Mutations in a nanobody modeled against a Pumilibacter KOW domain protein

The starting design was a 122-residue nanobody that lay across strands and adjoining loops of its target, a KOW domain-containing RNA-binding protein from Pumilibacter. All complexes described here were computer models, and all outcomes were predictions rather than measurements. Residues were numbered sequentially along each chain, not by an antibody scheme.

Target sequence: MCYNKMYAFEFPGVGQAAQSRMGHDKGRIYLIAAVVGKDFVLLTDGDKRPLAKLKTKRVKHLKPLGESEQAKTAFASGGLTDSAVRKILKEFSGNAKN

Starting nanobody: QVQLQESGGGLVQAGGSLRLSCAASGNLSNVIMEGWYRQAPGKEREFVASIDDDGELYYADSVKGRFTISRDNAKNTVYLQMNSLKPEDTAVYYCAVLIVEDVALLKFEMYWGQGTQVTVSS

The binder's Ile32 and Met33 in CDR1, with framework Phe47, covered target Phe40, Leu42 and Thr56. An acidic stretch of CDR2 (Asp52, Asp53, Asp54) formed salt bridges with target Arg49 and Lys55, while framework Glu44 and Asp61 paired with target Lys38 and Lys60. CDR3 supplied nonpolar contacts: Leu98 against target Val36, Leu106 against target Phe75, and Phe108 against target Ala34, Leu42 and Leu54.

Trial 1. The binder bearing Leu57→Thr/Tyr58→Asn was predicted to engage the target more tightly than the starting design. In CDR2, Tyr58 had rested against target Arg58 and His61; the smaller Asn kept the arginine contact and hydrogen-bonded to the histidine. Position 57 made no lasting contact with either side chain. The new bond may have helped, although neither mutation was tested alone. This variant became the running best.

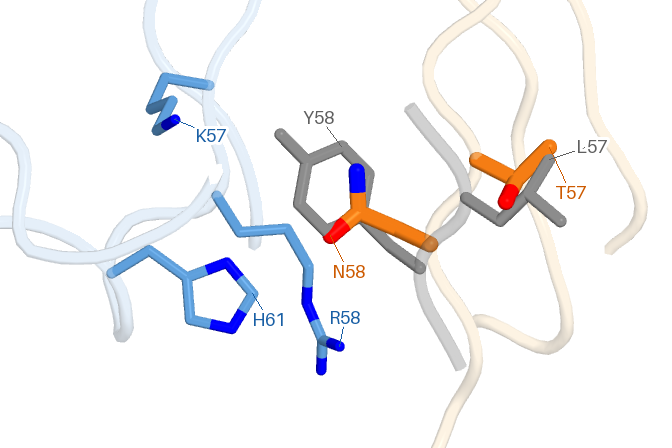
Tyr58→Asn and Leu57→Thr near target Arg58 and His61, with old side chains in gray, new ones in orange and target residues in blue. Throughout, dashed lines are the polar contacts of just the one model drawn; the text counts only contacts that most of the models share.

Trial 2. For Ile32→Leu/Ser50→Gly/Asp54→Thr, predicted binding deteriorated relative to the running best. Leu32 still met target Leu42 but lost target Thr56, and Gly50 gave up a faint contact with target Phe40. Neutral Thr54 could not reproduce the aspartate's salt bridges to target Arg49 and Lys55, and the binder's Asp52 also lost its bridge. These uncompensated losses plausibly explained the decline.

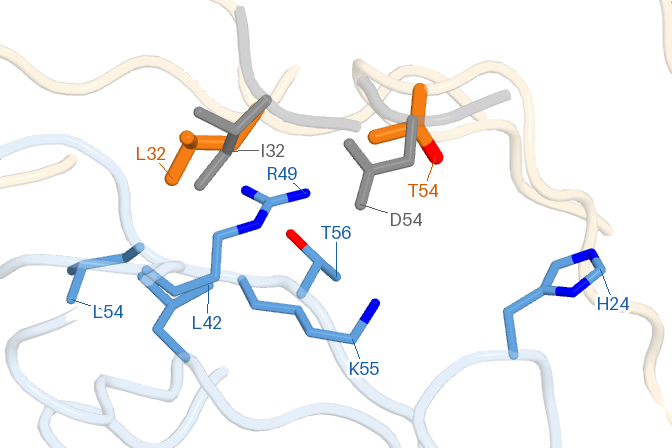
Ile32→Leu and Asp54→Thr with target Leu42, Arg49, Lys55 and Thr56.

Trial 3. Within the binder, Ser50→Ala/Tyr59→Asp/Leu98→Arg/Leu106→Phe greatly decreased predicted affinity. No reliable complex emerged, so the new contacts were unknown. The binder's Leu98 had lain against target Val36, a nonpolar partner poorly suited to a charged group, and its Leu106 against target Phe75. Its Tyr59 had bonded to target Arg58 through the backbone. No single cause could be identified.

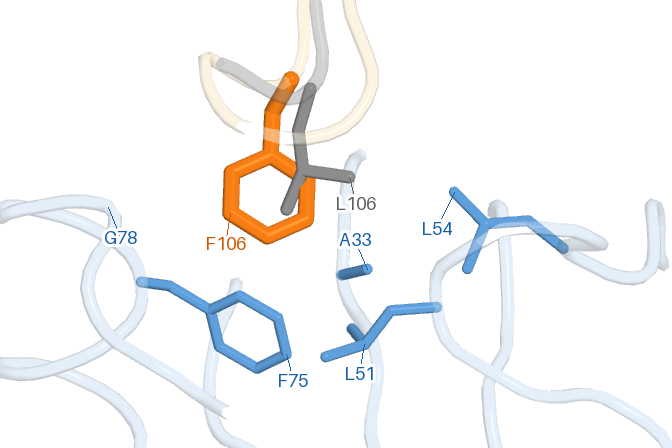
Leu106→Phe near target Ala33, Leu51, Leu54 and Phe75.

Trial 4. Met33→Leu/Asp53→Gln/Asp54→Glu took predicted binding below that of the running best. Leu33 preserved the methionine's contacts with target Phe40 and Thr56. In CDR2, however, Gln53 lost the salt bridge to target Arg49, and the longer Glu54 paired with that arginine alone. Neither it nor the binder's Asp52 now bridged to target Lys55, suggesting that the cost lay in the acidic loop.

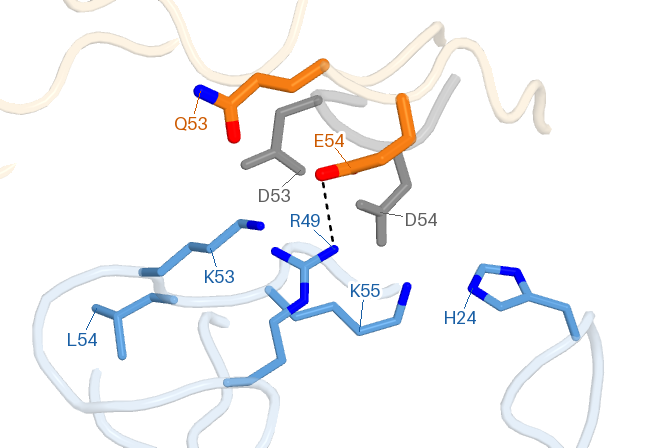
Asp54→Glu and Asp53→Gln with target Arg49, Lys53 and Lys55.

Trial 5. When Leu98→Tyr/Met110→Tyr was introduced into the running best, predicted binding was greatly weakened. Both CDR3 tyrosines met target Val36, which Met110 had only grazed, and Tyr98 also reached target Leu42. Elsewhere, the binder's Lys64 came close to the like-charged target Arg58 and Lys60. Repulsion or crowding by the two rings may have outweighed the added packing.

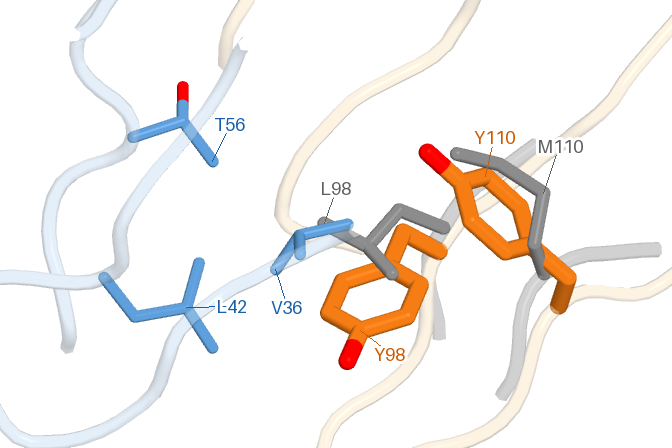
Leu98→Tyr and Met110→Tyr with target Val36, Leu42 and Thr56.

Trial 6. The likely effect of Ser50→Asp/Leu98→Phe/Leu106→Val/Phe108→Leu was much weaker binding. The model did not settle on a dependable arrangement. The mutations resized three nonpolar CDR3 side chains that had covered target Ala34, Val36, Leu42 and Phe75, and put a charge where the serine had brushed target Phe40. Any of these could have disturbed the fit.

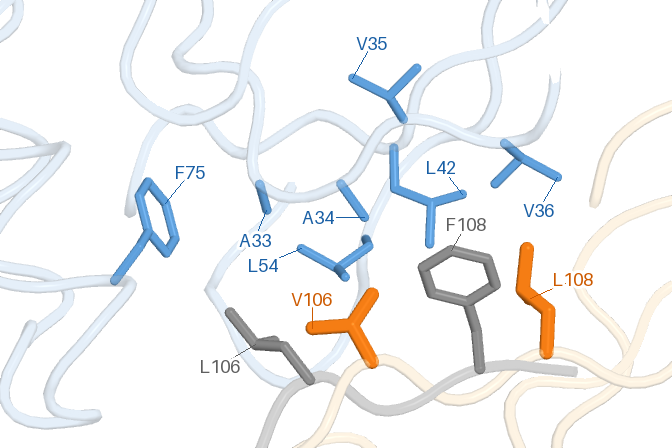
Phe108→Leu and Leu106→Val near target Ala34, Val36, Leu42 and Phe75.

Trial 7. The binder bearing Val100→Arg/Glu101→Arg/Val103→Ile/Met110→Arg was predicted to hold the target more tightly than the running best. Val100 had made no steady contact, whereas Arg100 lay along target Leu54 and hydrogen-bonded to the backbone of target Leu51. Arginine suited this site by combining a long aliphatic stem with a hydrogen-donating tip. Arg110 settled against target Val36, Ile103 retained target Ala52, and position 101 remained free. The gain came despite the loss of salt bridges from the binder's Asp52 and Asp53. All four CDR3 mutations were carried forward, with their individual shares unresolved.

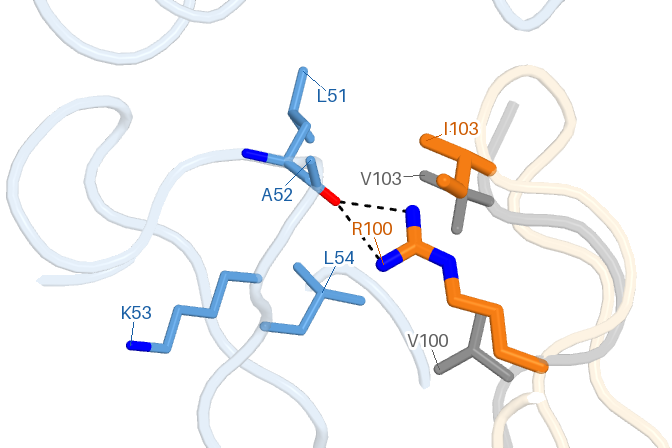
Val100→Arg and Val103→Ile with target Leu51, Ala52 and Leu54.

Trial 8. With Asp54→Arg/Leu98→Gly/Phe108→Leu, predicted binding deteriorated sharply, and no trustworthy complex was obtained. The mutations reversed a charge that had paired with target Arg49, removed the side chain covering target Val36 and Leu42, and shrank the one spanning target Ala34, Leu42 and Leu54. Repulsion and lost nonpolar burial were both plausible causes.

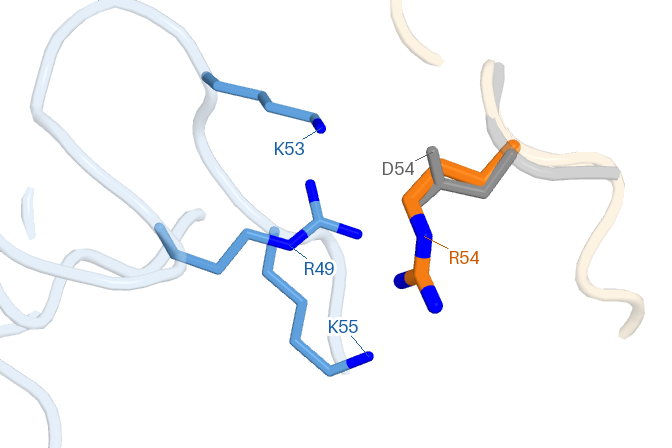
Asp54→Arg near target Arg49, Lys53 and Lys55.

Trial 9. The Asp54→Tyr/Leu98→Met/Arg100→Met change greatly reduced the binder's computed affinity. Tyr54 traded the salt bridge for packing against target Arg49 and Lys53, with a hydrogen bond to the lysine. Met98 kept target Val36 but lost target Leu42. Met100, lacking a hydrogen-bond donor in its side chain, lost the bond to target Leu51 and only skimmed target Leu42 and Leu54. The new CDR2 contacts apparently did not offset the losses.

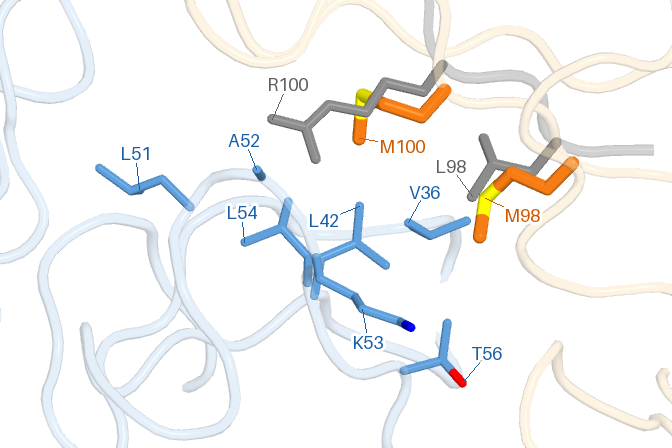
Arg100→Met and Leu98→Met with target Val36, Leu42, Leu51 and Leu54.

Trial 10. Asn58→Tyr/Arg100→Leu/Arg110→Met put predicted binding far below that of the running best. Tyr58 added target His61 to the asparagine's contacts, and CDR2 regained salt bridges to target Arg49 and Lys55. However, Leu100 lost the hydrogen bond to target Leu51 and scarcely reached target Leu54, while Met110 made only glancing contact with target Val36. This suggested that one or both CDR3 arginines mattered more than the recovered bridges.

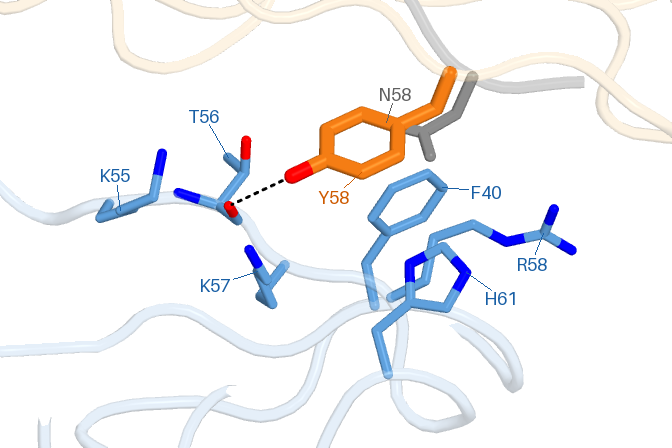
Asn58→Tyr with target Phe40, Thr56, Arg58 and His61.

Trial 11. When Ser50→Glu/Asp54→Gly/Leu106→Gly was introduced, predicted binding was severely weakened. The binder could not be placed with confidence. The glycines removed side chains that had engaged target Arg49 and Phe75, and may also have loosened their loops. Glutamate brought bulk and charge to a position where serine had sat against target Phe40.

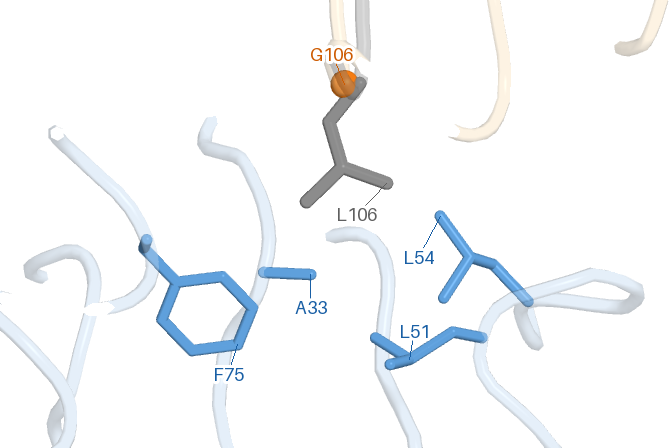
Leu106→Gly, with the variant laid onto the earlier design's pose, near target Ala33, Leu51, Leu54 and Phe75.

Trial 12. The expected effect of Asp52→Tyr/Leu106→Met was far weaker binding. Again, no reliable complex emerged. The binder's Asp52 had sat against target Thr56, possibly with too little room for a ring, and methionine may have fitted target Phe75 less well than the branched leucine. The two effects could not be separated.

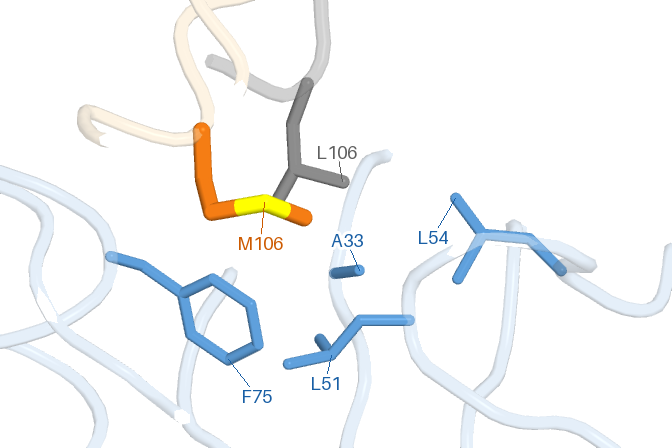
Leu106→Met near target Ala33, Leu51, Leu54 and Phe75.

Trial 13. The binder bearing Asp54→Trp/Phe108→Pro was predicted to engage the target about as tightly as the running best. Trp54 exchanged the salt bridge for packing against target Arg49 and Lys53 and a hydrogen bond to the backbone of target Leu54. The binder's Asp52 and Asp53 also gained hydrogen bonds. Pro108 retained target Ala34 and Leu42 but lost target Leu54. Gains and losses may have canceled, and the mutations were not retained.

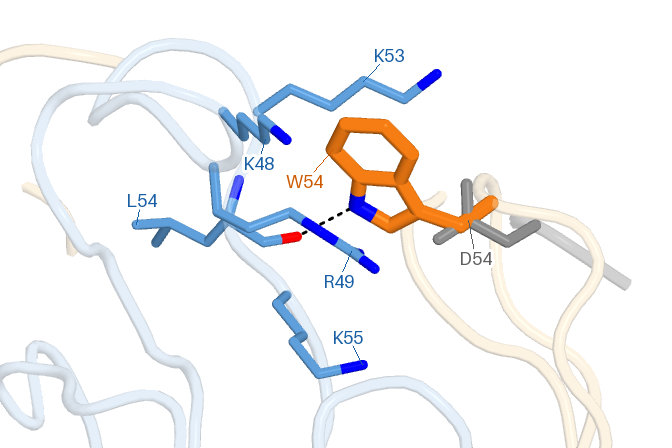
Asp54→Trp with target Arg49, Lys53, Leu54 and Lys55.

Trial 14. For Met33→Leu/Thr57→Leu/Asn58→Tyr, predicted binding improved on the running best. Tyr58 kept the asparagine's contacts with target Phe40 and Arg58, and additionally packed against target Thr56 and hydrogen-bonded to its backbone. Leu33 preserved the methionine's contacts, and position 57 still made none. The tyrosine's longer reach may have helped, but this trial reversed both mutations of trial 1, so any preference at position 58 appeared to depend on context. All three mutations were carried forward.

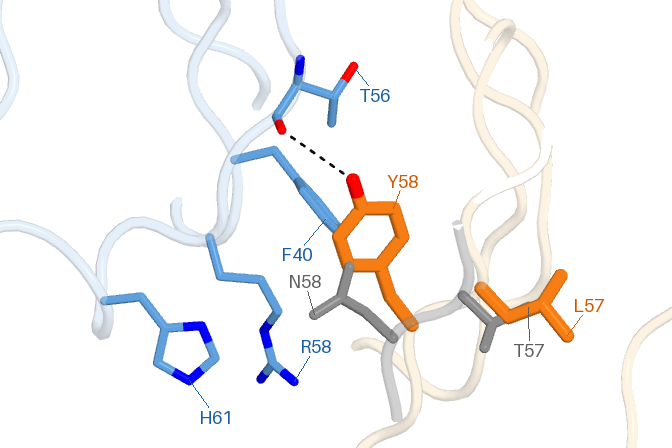
Asn58→Tyr and Thr57→Leu near target Phe40, Thr56 and Arg58.

Trial 15. Within CDR3, Ile103→Tyr/Ala104→Gln/Phe108→Tyr/Arg110→Leu greatly decreased predicted affinity. Tyr103 firmed up a marginal contact with target Ala52, Gln104 remained at the fringe near target Gly78, and Leu110 lost the arginine's light touch on target Val36 and Gly37. Tyr108 kept the phenylalanine's partners, although its hydroxyl may have been costly in those nonpolar surroundings. The contacts did not explain so large a decline.

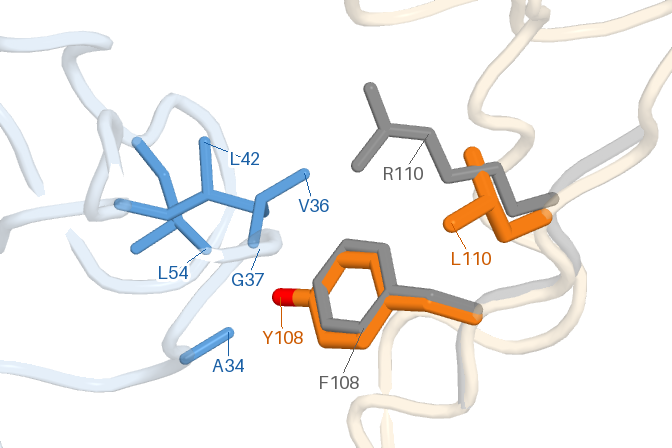
Phe108→Tyr and Arg110→Leu near target Ala34, Val36, Leu42 and Leu54.

Trial 16. Leu98→Val/Arg100→Met/Leu106→Trp left predicted binding far below that of the running best. Trp106 kept target Phe75, added target Ala33, Leu51 and Leu54, and hydrogen-bonded to the alanine's backbone. The shorter Val98, however, hardly reached target Val36, and Met100 again lost the bond to target Leu51. The larger footprint at position 106 apparently did not compensate.

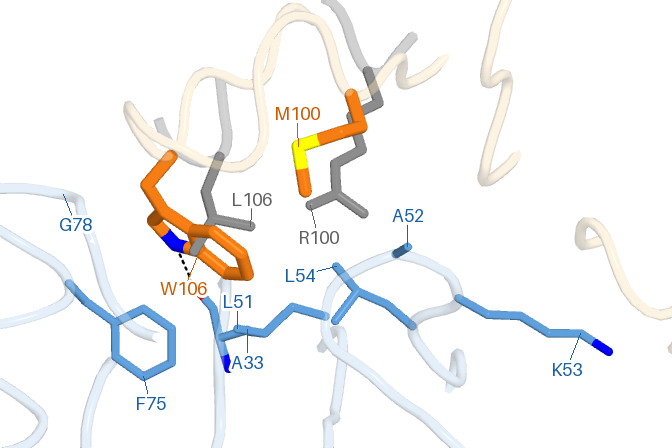
Leu106→Trp and Arg100→Met with target Ala33, Leu51, Leu54 and Phe75.

The best design overall came from trial 14. It differed from the start by Met33→Leu/Val100→Arg/Glu101→Arg/Val103→Ile/Met110→Arg, had a confidently modeled interface, and was predicted to bind far better.

Final nanobody: QVQLQESGGGLVQAGGSLRLSCAASGNLSNVILEGWYRQAPGKEREFVASIDDDGELYYADSVKGRFTISRDNAKNTVYLQMNSLKPEDTAVYYCAVLIRRDIALLKFERYWGQGTQVTVSS

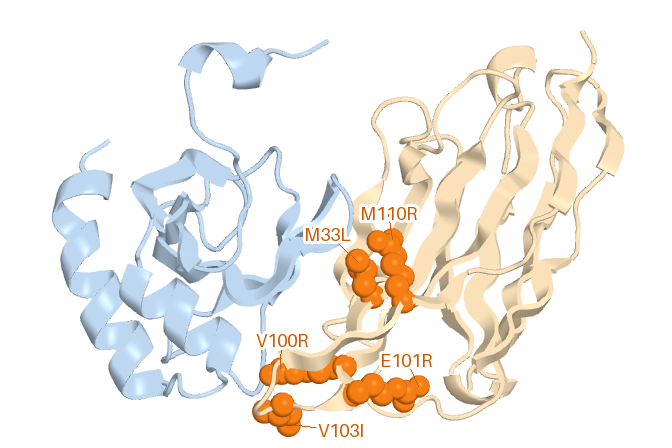
The whole final complex, with the target in pale blue, the binder in pale orange and side chains differing from the start as orange spheres.

The predictions favored a binder that covered the target's nonpolar strand surface with closely fitted side chains: Ile32 on target Leu42, Leu33 and Phe47 on target Phe40, and Phe108 across target Ala34, Leu42 and Leu54. They also favored Leu98 against target Val36, Leu106 against target Phe75, a small Ser50, and an Arg100 able to both pack on target Leu54 and bond to the backbone of target Leu51. Tyr58 suited target Phe40, Thr56 and Arg58 in the final context. Around this core, the binder's Glu44, Asp54 and Asp61 complemented target Lys38, Arg49 and Lys60, although tryptophan at 54 was tolerated together with proline at 108.

Because mutations always came in groups, these preferences remained inferences. The clearest changes to avoid were replacing the binder's Leu98 or Leu106, exchanging its Arg100 for a nonpolar residue, or putting an acid at its position 50, each of which accompanied a large predicted loss whenever it was tried.